# Nanobody substitutions against an IraD/Gp25-like protein

The target is an IraD/Gp25-like domain-containing protein from Comamonadaceae, possibly a single domain of it: MMNVKTGRRLDYSAHISQSITDILTTPIGSRLMRRGYGSFIPQLIDQPMTDANILRLQAATAQAIMKHEPRTRLTRAALAFDASGRAVMQIERKDRGQASTRRQNISIQPGAGT

The starting binder is a 118-residue nanobody: QVQLVETGGGLVQPGGSLKLSCAASGSISSFYQMGWYRQAPGKQRELVATMIRYGSPISEDSVKGRFTISRDNAKNTVYLQMNSLKPEDTAVYYCNAVSRENYREQYWGQGTQVTVSS

A model of the two together, with the target as the first chain:
């Protein structure tokens, strides 16, 4: 069964965004069938927020995307804080087959999964 | 206690330019992040532009290409250069800073009114 290609560009980018959000918010070791899947972000975000930890969070973002999402290349990652003080990873990426970069913001929150 | 004071607001015609200033009572290198927000009557406060320490400034999509955030460390001041102003840019503009010591602690200025009207 051949897929219709109309609209695949929208689905493609949205699927990559969803995949990136899932990768960054999944603790490594938490998936029964993919124990290497995820990132160290859930662990790091629970630690005191220092300049060093911000750099670690940004590096963990790059490492996890490079390892688990081959359809895109990360070009920028920066940790920001919204007006409510919540941490947001701002990324820029270039999706394979796309001419321009795309921005994505990912909310990263300690303790959100209870 | 950190104080942020906005100046430079006023009345301007559509297509005009305005430069807002936010003076800090301490060194702006002690902040992790500074930014500009705006609030129009009856609307929620929205982010306009962000400057993260050691990062490139970012303008939000609604003002991209027209508004630029910048800083002068010697004057402890952050600016918002606003070009090609439109009536929908009418709002109170607020300076915001995020403490480097406690990223949950944020500081706000009193706001400055910008009115874009014929």
């Amino acid at each position: 069964m051949m897929n219709v290609k109309t609209g695949r560009r929208l689905d493609y980018s949205a699927h990559i965004s969803q995949s990136i959000t899932d990768i960054l918010t999944t603790p490594i070791g938490s998936r029964l069938m993919r124990r290497g899947y995820g990132s160290f972000i859930p662990q790091l975000i629970d630690q005191p927020m220092t300049d060093a930890n911000i750099l670690r969070l940004q590096a963990a973002t790059a490492q996890a995307i490079m390892k688990h999402e081959p359809r895109t290349r990360l070009t920028r990652a920066a940790l920001a804080f919204d007006a409510s003080g919540r941490a947001v990873m701002q990324i820029e990426r270039k999706d394979r087959g796309q001419a321009s970069t795309r921005r994505q913001n990912i909310s990263i929150q300690p303790g959100a999964g209870t | 206690q950190v104080q942020l004071v906005e100046t430079g607001g006023g009345l301007v015609q559509p297509g005009g330019s305005l430069k807002l200033s936010c003076a800090a009572s301490g060194s702006i290198s002690s902040f992790y992040q500074m930014g500009w927000y705006r609030q129009a009557p009856g609307k929620q406060r929205e982010l306009v532009a962000t400057m993260i320490r050691y990062g490139s400034p970012i303008s939000e999509d609604s003002v991209k290409g027209r508004f630029t955030i910048s800083r002068d460390n010697a004057k402890n001041t952050v600016y918002l250069q606003m070009n090609s102003l439109k009536p929908e840019d009418t709002a109170v503009y607020y300076c915001n800073a995020v403490s480097r010591e406690n990223y949950r602690e944020q500081y706000w200025g009193q706001g400055t009114q910008v009115t874009v009207s014929s």

The target's site spans a helical patch (D51, I54, L55, Q58), strand residues including R76 through D82, Q90 and R103, and loop residues such as M49 and A83. Numbering runs sequentially along each chain, without an antibody scheme. Nothing here is measured: all structures and binding effects are computational predictions.

Each candidate is built on and compared with the current lead, initially the starting nanobody. Substitutions are always in the binder.

## The helical patch and neighboring strands

The first candidate combines Q to W at position 33, I to D at position 58 and Y to I at position 103. Q33 hydrogen-bonds to the target's F81 backbone, I58 lies against its R76 and R103, and Y103 covers its M49, T50, I54 and F81 while hydrogen-bonding to D51. This variant is predicted to bind about as tightly as the current lead, which stays. The pose shifts: W33 meets the target's A80 and F81, I103 meets I45 and F81, and D58 has no steady partner. Gains and losses may cancel.

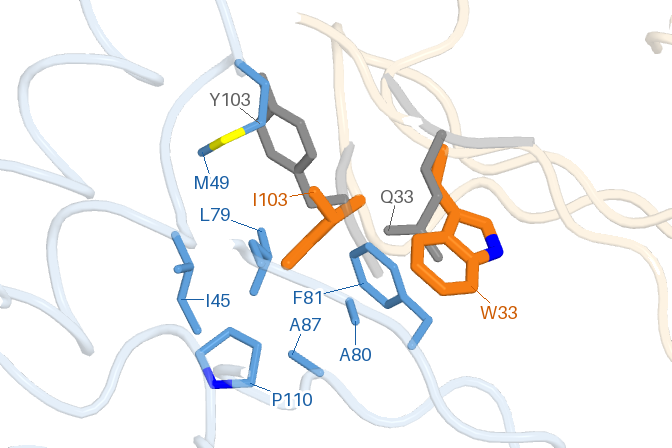
Y to I at 103 and Q to W at 33 near target I45, A80 and F81, with the old binder overlaid on the new pose (old side chains gray, new orange, target blue). The close-ups each come from a single predicted structure, whose polar contacts are dashed; some don't hold up in repeat predictions, and the text doesn't count them.

Next is Y to F at position 54, in CDR2, where the tyrosine has no steady contact. With this substitution, the binder is expected to bind better. F54 settles against the target's D51, I54 and L55, and its backbone hydrogen-bonds to Q58. Dropping the hydroxyl probably lets the ring sit on this largely nonpolar surface. This becomes the current lead.

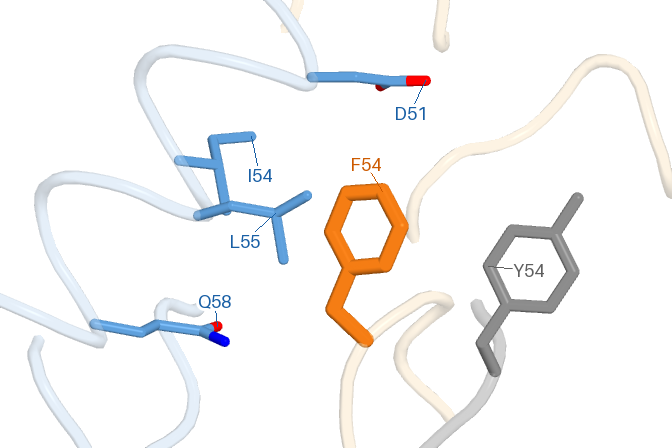
Y to F at 54 beside target D51, I54, L55 and Q58, with the old binder overlaid on the new pose.

Now take F to Y at position 54, R to K at position 100 and R to W at position 104. F54 sits on the helix, R100 forms a salt bridge with the target's D51, and R104 grazes its G85. Together they push predicted binding sharply downward. Y54 trades its packing for a hydrogen bond to D51, K100 keeps the bridge, and W104 reaches the target's M49, I54 and F81. Restoring the hydroxyl likely explains part of the loss.

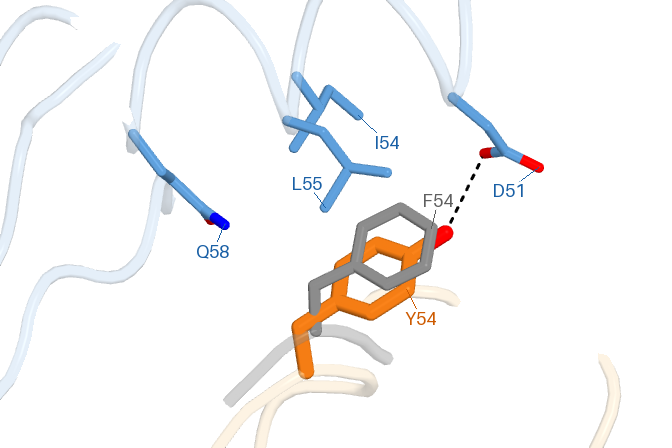
F to Y at 54 beside target D51, I54, L55 and Q58.

Another candidate pairs I to V at position 58 with R to F at position 100, altering the residues that meet the target's R76 and R103, and its D51, respectively. Modelled binding deteriorates. V58 hardly reaches the arginines, and F100 swaps the salt bridge for contact with the target's M49, I54 and F81. Either lost reach or lost charge pairing could be responsible.

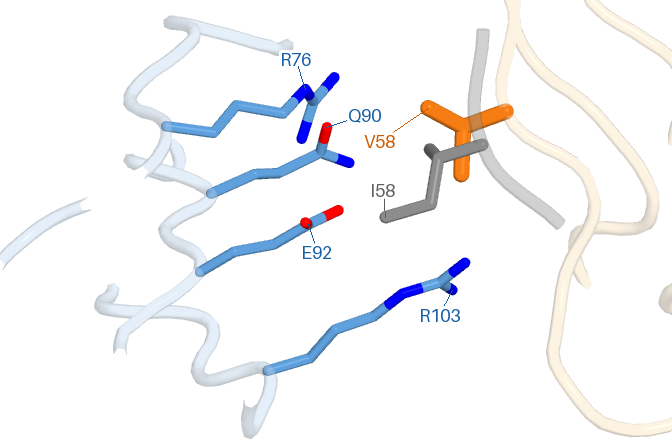
I to V at 58 near target R76, Q90, E92 and R103.

## Around the target's F81

Here the substitutions are Y to F at position 32, Y to T at position 103 and R to L at position 104. Y32 contacts the target's I54, L79 and F81 and hydrogen-bonds to the L79 backbone. Y103 spans the target's M49 to F81 patch, and R104 skims G85. This variant is predicted to bind far less tightly. F32 retains only I54, T103 loses steady contact, and L104 finds F81. Stripping contacts from both tyrosine positions plausibly outweighs that gain.

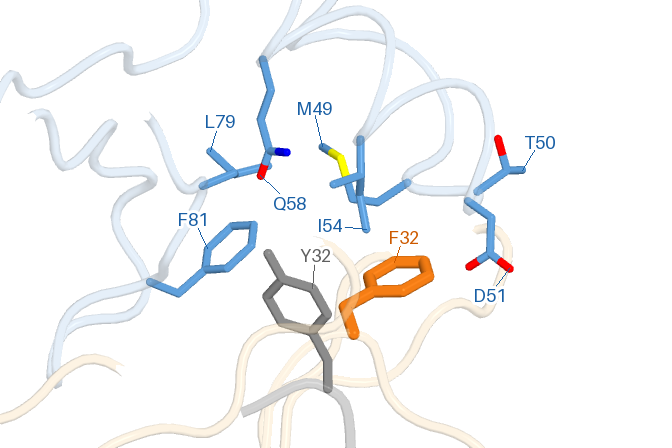
Y to F at 32 among target residues including I54, L79 and F81.

V to D at position 98 changes a CDR3 residue resting on the target's F81. If it is made, the binder is expected to bind much worse. D98 scarcely meets the ring, and a carboxylate is probably costly in such nonpolar surroundings.

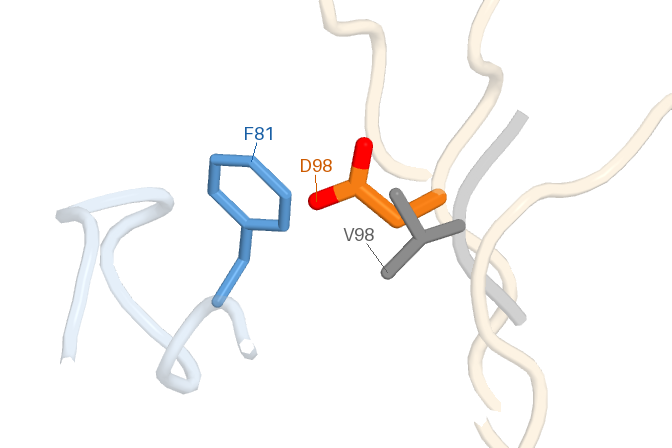
V to D at 98 beside target F81.

Next come Y to H at position 103 and R to S at position 104. Besides its packing, Y103 hydrogen-bonds to the side chain and backbone of the target's D51, while R104 only brushes G85. The pair moves predicted binding upward. H103 keeps just the target's M49 and F81, and S104 still brushes G85. The contacts don't explain the gain, and neither substitution can be credited alone. Both enter the current lead.

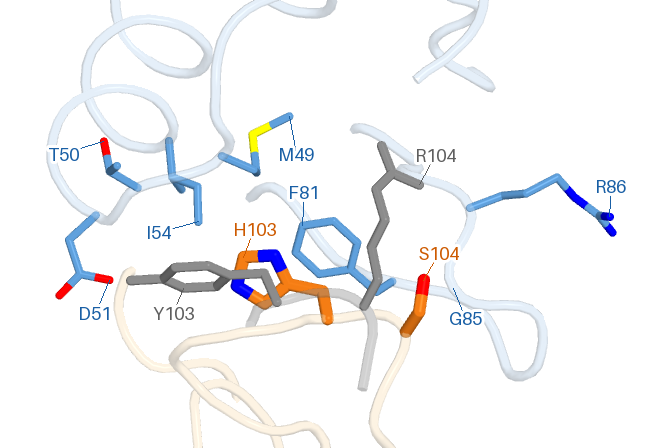
Y to H at 103 and R to S at 104 near target M49, D51, F81 and G85.

## CDR2 beside R76 and Q90

S to K at position 56 replaces a serine that hydrogen-bonds to the target's R76 through both side chain and backbone. Computed binding deteriorates. K56 lies against R76 without those bonds, and placing like charges together probably adds to the cost.

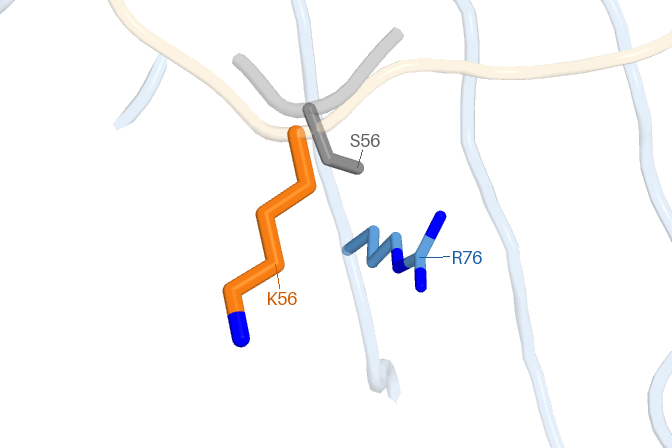
S to K at 56 beside target R76.

The following candidate combines S to K at position 56, again replacing that R76 partner, with E to D at position 105, which has no steady contact. It is predicted to bind less tightly than the current lead. K56 barely reaches the target's R76 and D105 gains nothing, so the lysine is the likely cause.

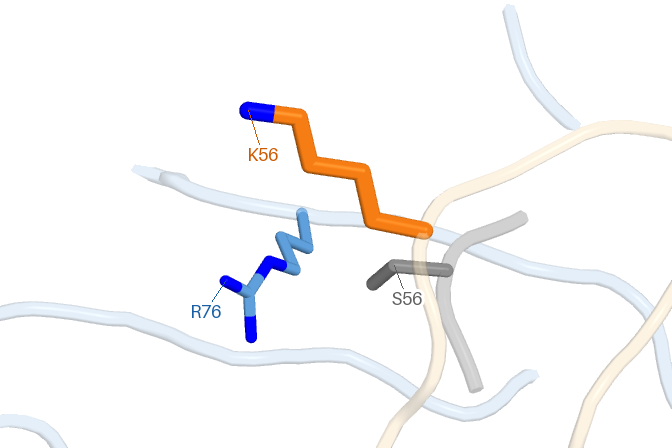
S to K at 56 near target R76, in the candidate also carrying D105.

T to S at position 50 trims a residue that only grazes the target's Q90. The binder is expected to bind about equally well. S50 grazes Q90 too, suggesting the methyl group contributes little here. The current lead keeps threonine.

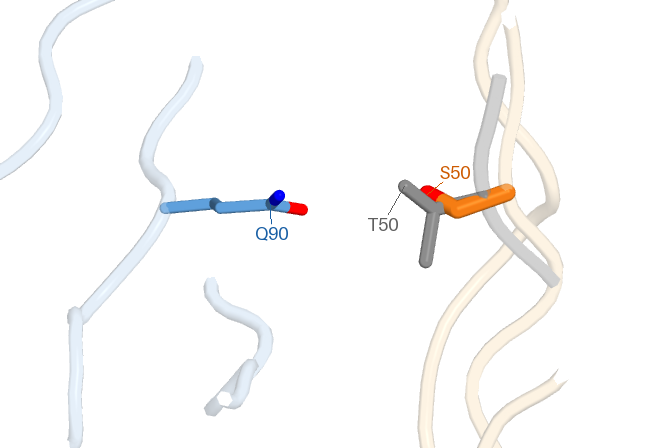
T to S at 50 beside target Q90.

Now consider S to R at position 30, S to K at position 56 and I to L at position 58. S30 has no steady partner, S56 bonds to the target's R76, and I58 rests on its R76 and R103. The combination pushes predicted binding downward. R30 finds nothing and K56 keeps only the backbone bond, although L58 extends to the target's Q90 and E92. Lysine is again the suspect.

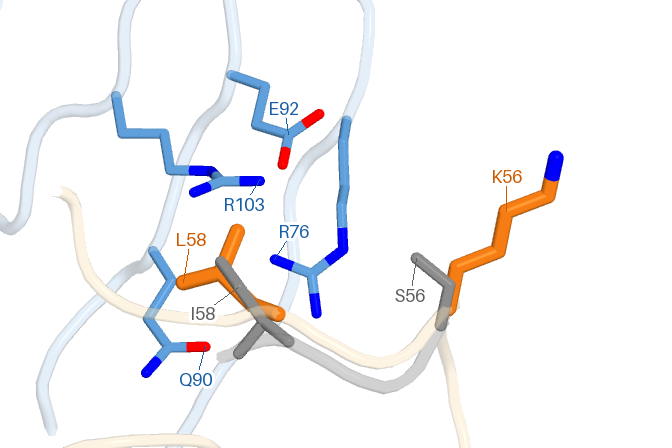
I to L at 58 and S to K at 56 near target R76, Q90, E92 and R103.

Another candidate makes just S to K at position 56 and I to L at position 58, both at contacts with the target's R76. Modelled binding deteriorates here as well. K56 keeps the backbone bond and L58 adds the target's Q90, but the wider contact apparently cannot offset the lysine.

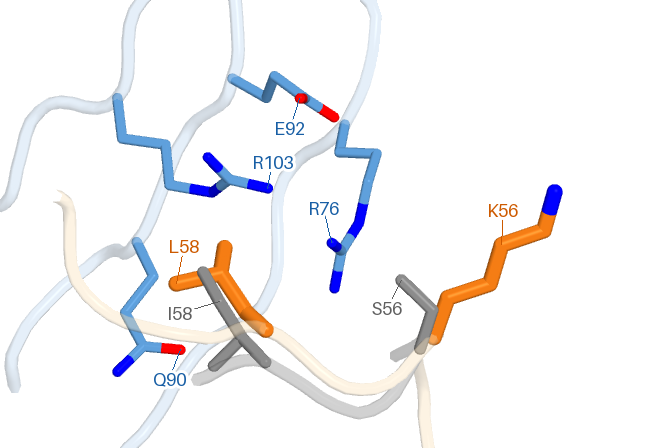
I to L at 58 and S to K at 56, without R30, near target R76, Q90 and R103.

## Across the helix and strand faces

F to T at position 54 comes with Q to D at position 106. F54 covers the helical patch, while Q106 hydrogen-bonds to the target's D82 backbone and touches A83. This variant is predicted to bind far less tightly, and its pose is too uncertain to assign contacts. Losing the ring or bringing an acid near D82 could each hurt.

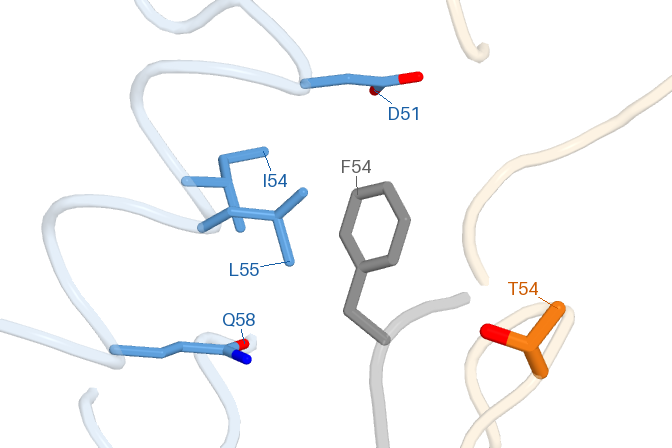
F to T at 54 near target D51, I54, L55 and Q58, with the variant overlaid on the current lead's pose.

Next are I to T at position 52, I to L at position 58 and E to R at position 101. I52 touches the target's A80, I58 touches its R76 and R103, and E101 has no steady contact. With all three, the binder is expected to bind better. T52 keeps A80, L58 adds Q90, and R101 remains unpartnered. The binder's T50 now hydrogen-bonds to Q90, while S56 rests on R76 without its hydrogen bonds. A closer fit around Q90 may explain the gain, though no substitution is isolated. All three join the current lead.

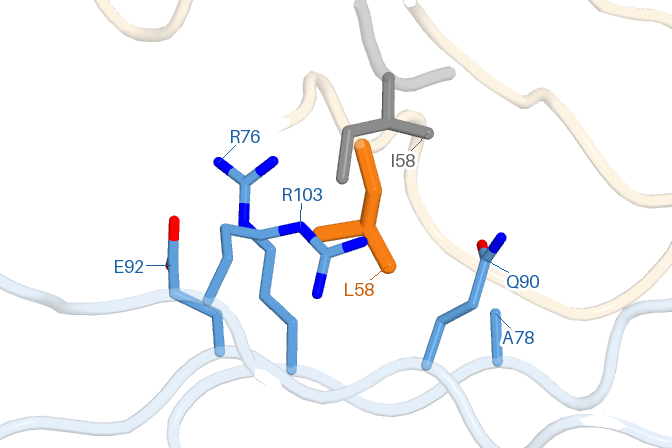
I to L at 58 near target R76, A78, Q90 and R103.

Then come T to I at position 52, S to D at position 56 and S to Q at position 59. These residues meet the target's A80, R76 and R103 respectively, the last through a backbone hydrogen bond. The set drives predicted binding steeply downward. I52 leaves A80 and D56 hardly touches R76, while Q59 keeps the backbone bond. CDR2 probably seats less well, and the opposite charge earns no salt bridge.

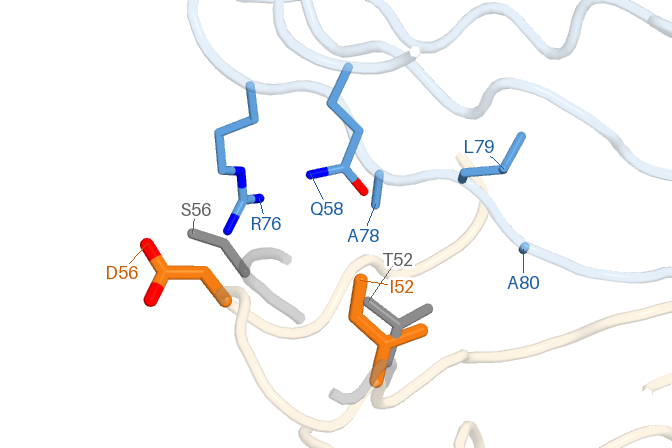
T to I at 52 and S to D at 56 near target R76, A78, L79 and A80.

## CDR3 and the M49 patch

H to R at position 103 changes the residue lying against the target's M49 and F81. Computed binding deteriorates. R103 of the binder touches the same pair, so the likely problem is a full charge against nonpolar side chains.

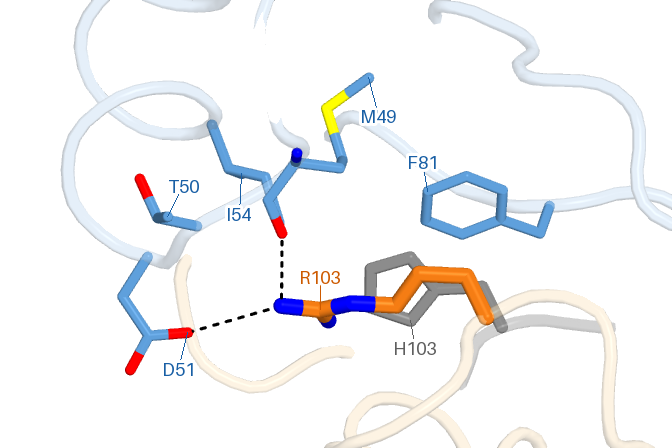
H to R at 103 near target M49, I54 and F81.

H to L at position 103 replaces that same M49 and F81 contact. This variant is predicted to bind about as tightly as the current lead. Leucine keeps both partners, though the binder's R100 loses its bridge to the target's D51. A ring seems optional here, but histidine stays.

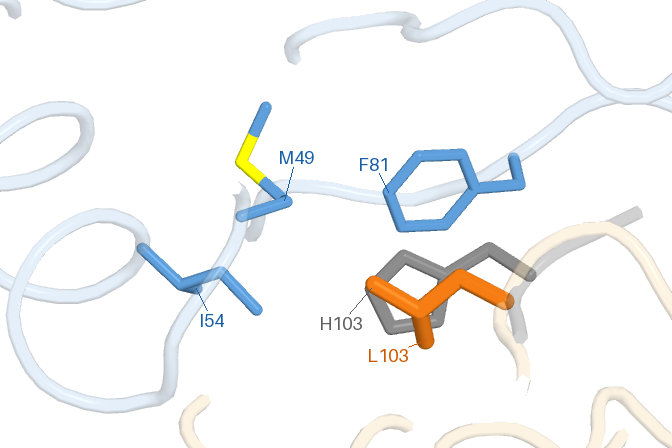
H to L at 103 near target M49, I54 and F81.

Another candidate has Y to R at position 32, F to Y at position 54 and L to F at position 58. Y32 holds the target's I54, L79 and F81, F54 covers the helix, and L58 spans R76, Q90 and R103. The binder is expected to bind much worse. R32 gains a salt bridge to the target's D51 but loses L79, Y54 hydrogen-bonds to D51 but leaves I54, and F58 leaves R76. The new polar bonds apparently cannot repay the lost fit.

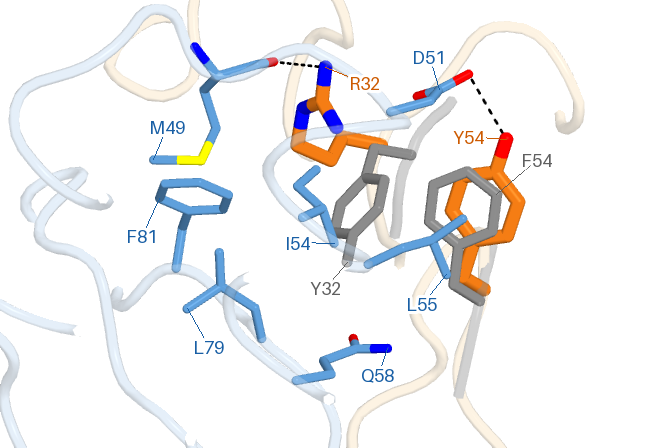
Y to R at 32 and F to Y at 54 near target D51, I54, L55, L79 and F81.

S to A at position 104 removes the hydroxyl from a residue that just skims the target's G85. It pushes predicted binding sharply downward. A104 has no steady contact, and farther away the binder's T50 loses the target's Q90 and L58 loses R76. Local contacts don't explain so large a drop, though serine may help shape CDR3.

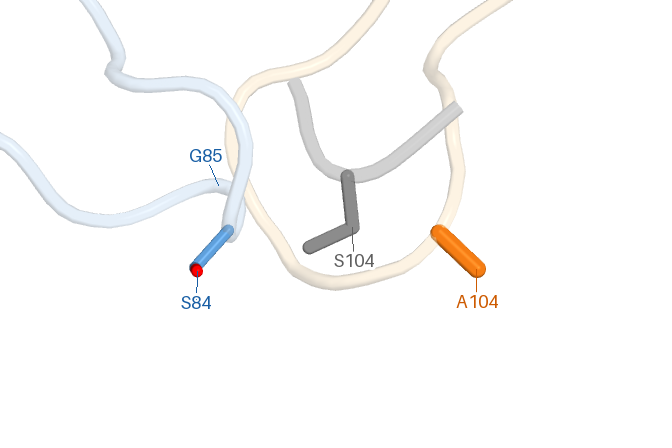
S to A at 104 near target S84 and G85.

## What this target wants from a binder

The best design carries T52, F54, L58, R101, H103 and S104. It is predicted to bind far better than the start, with a confidently modelled interface.

Its sequence is: QVQLVETGGGLVQPGGSLKLSCAASGSISSFYQMGWYRQAPGKQRELVATMTRFGSPLSEDSVKGRFTISRDNAKNTVYLQMNSLKPEDTAVYYCNAVSRRNHSEQYWGQGTQVTVSS

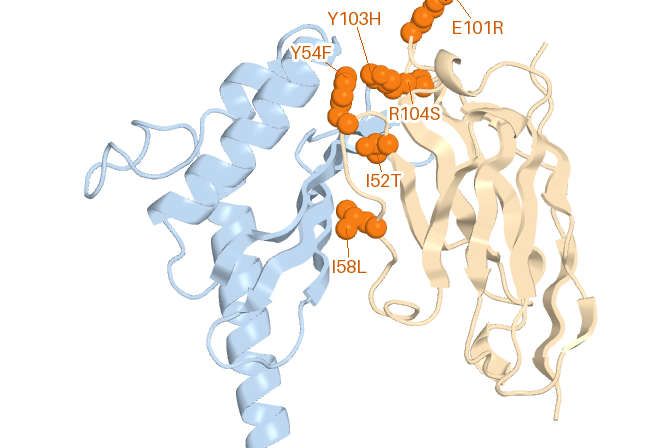
The whole final complex, with the target pale blue, the binder pale orange and side chains that differ from the start as orange spheres.

The predictions favor nonpolar coverage of the target's helix and F81. Phenylalanine at binder position 54 is the clearest single gain. Keep Y32, which combines packing with a hydrogen bond to the target's L79 backbone, and keep V98. Position 103 accepts histidine or leucine against the target's M49 and F81, while the binder's R53 and R100 pair with its D51.

Along the strands, the favored binder has T52 on the target's A80, S56 at R76, and T50 and L58 around Q90, though T52 and L58 are supported only in combination. Its Q33 and Q106 hydrogen-bond to the target's backbone, and its E60 forms a salt bridge with the target's R103.

The predictions argue against tyrosine at binder position 54, lysine at 56, aspartate at 98, arginine at 103 and alanine at 104, where serine matters despite hardly touching the target.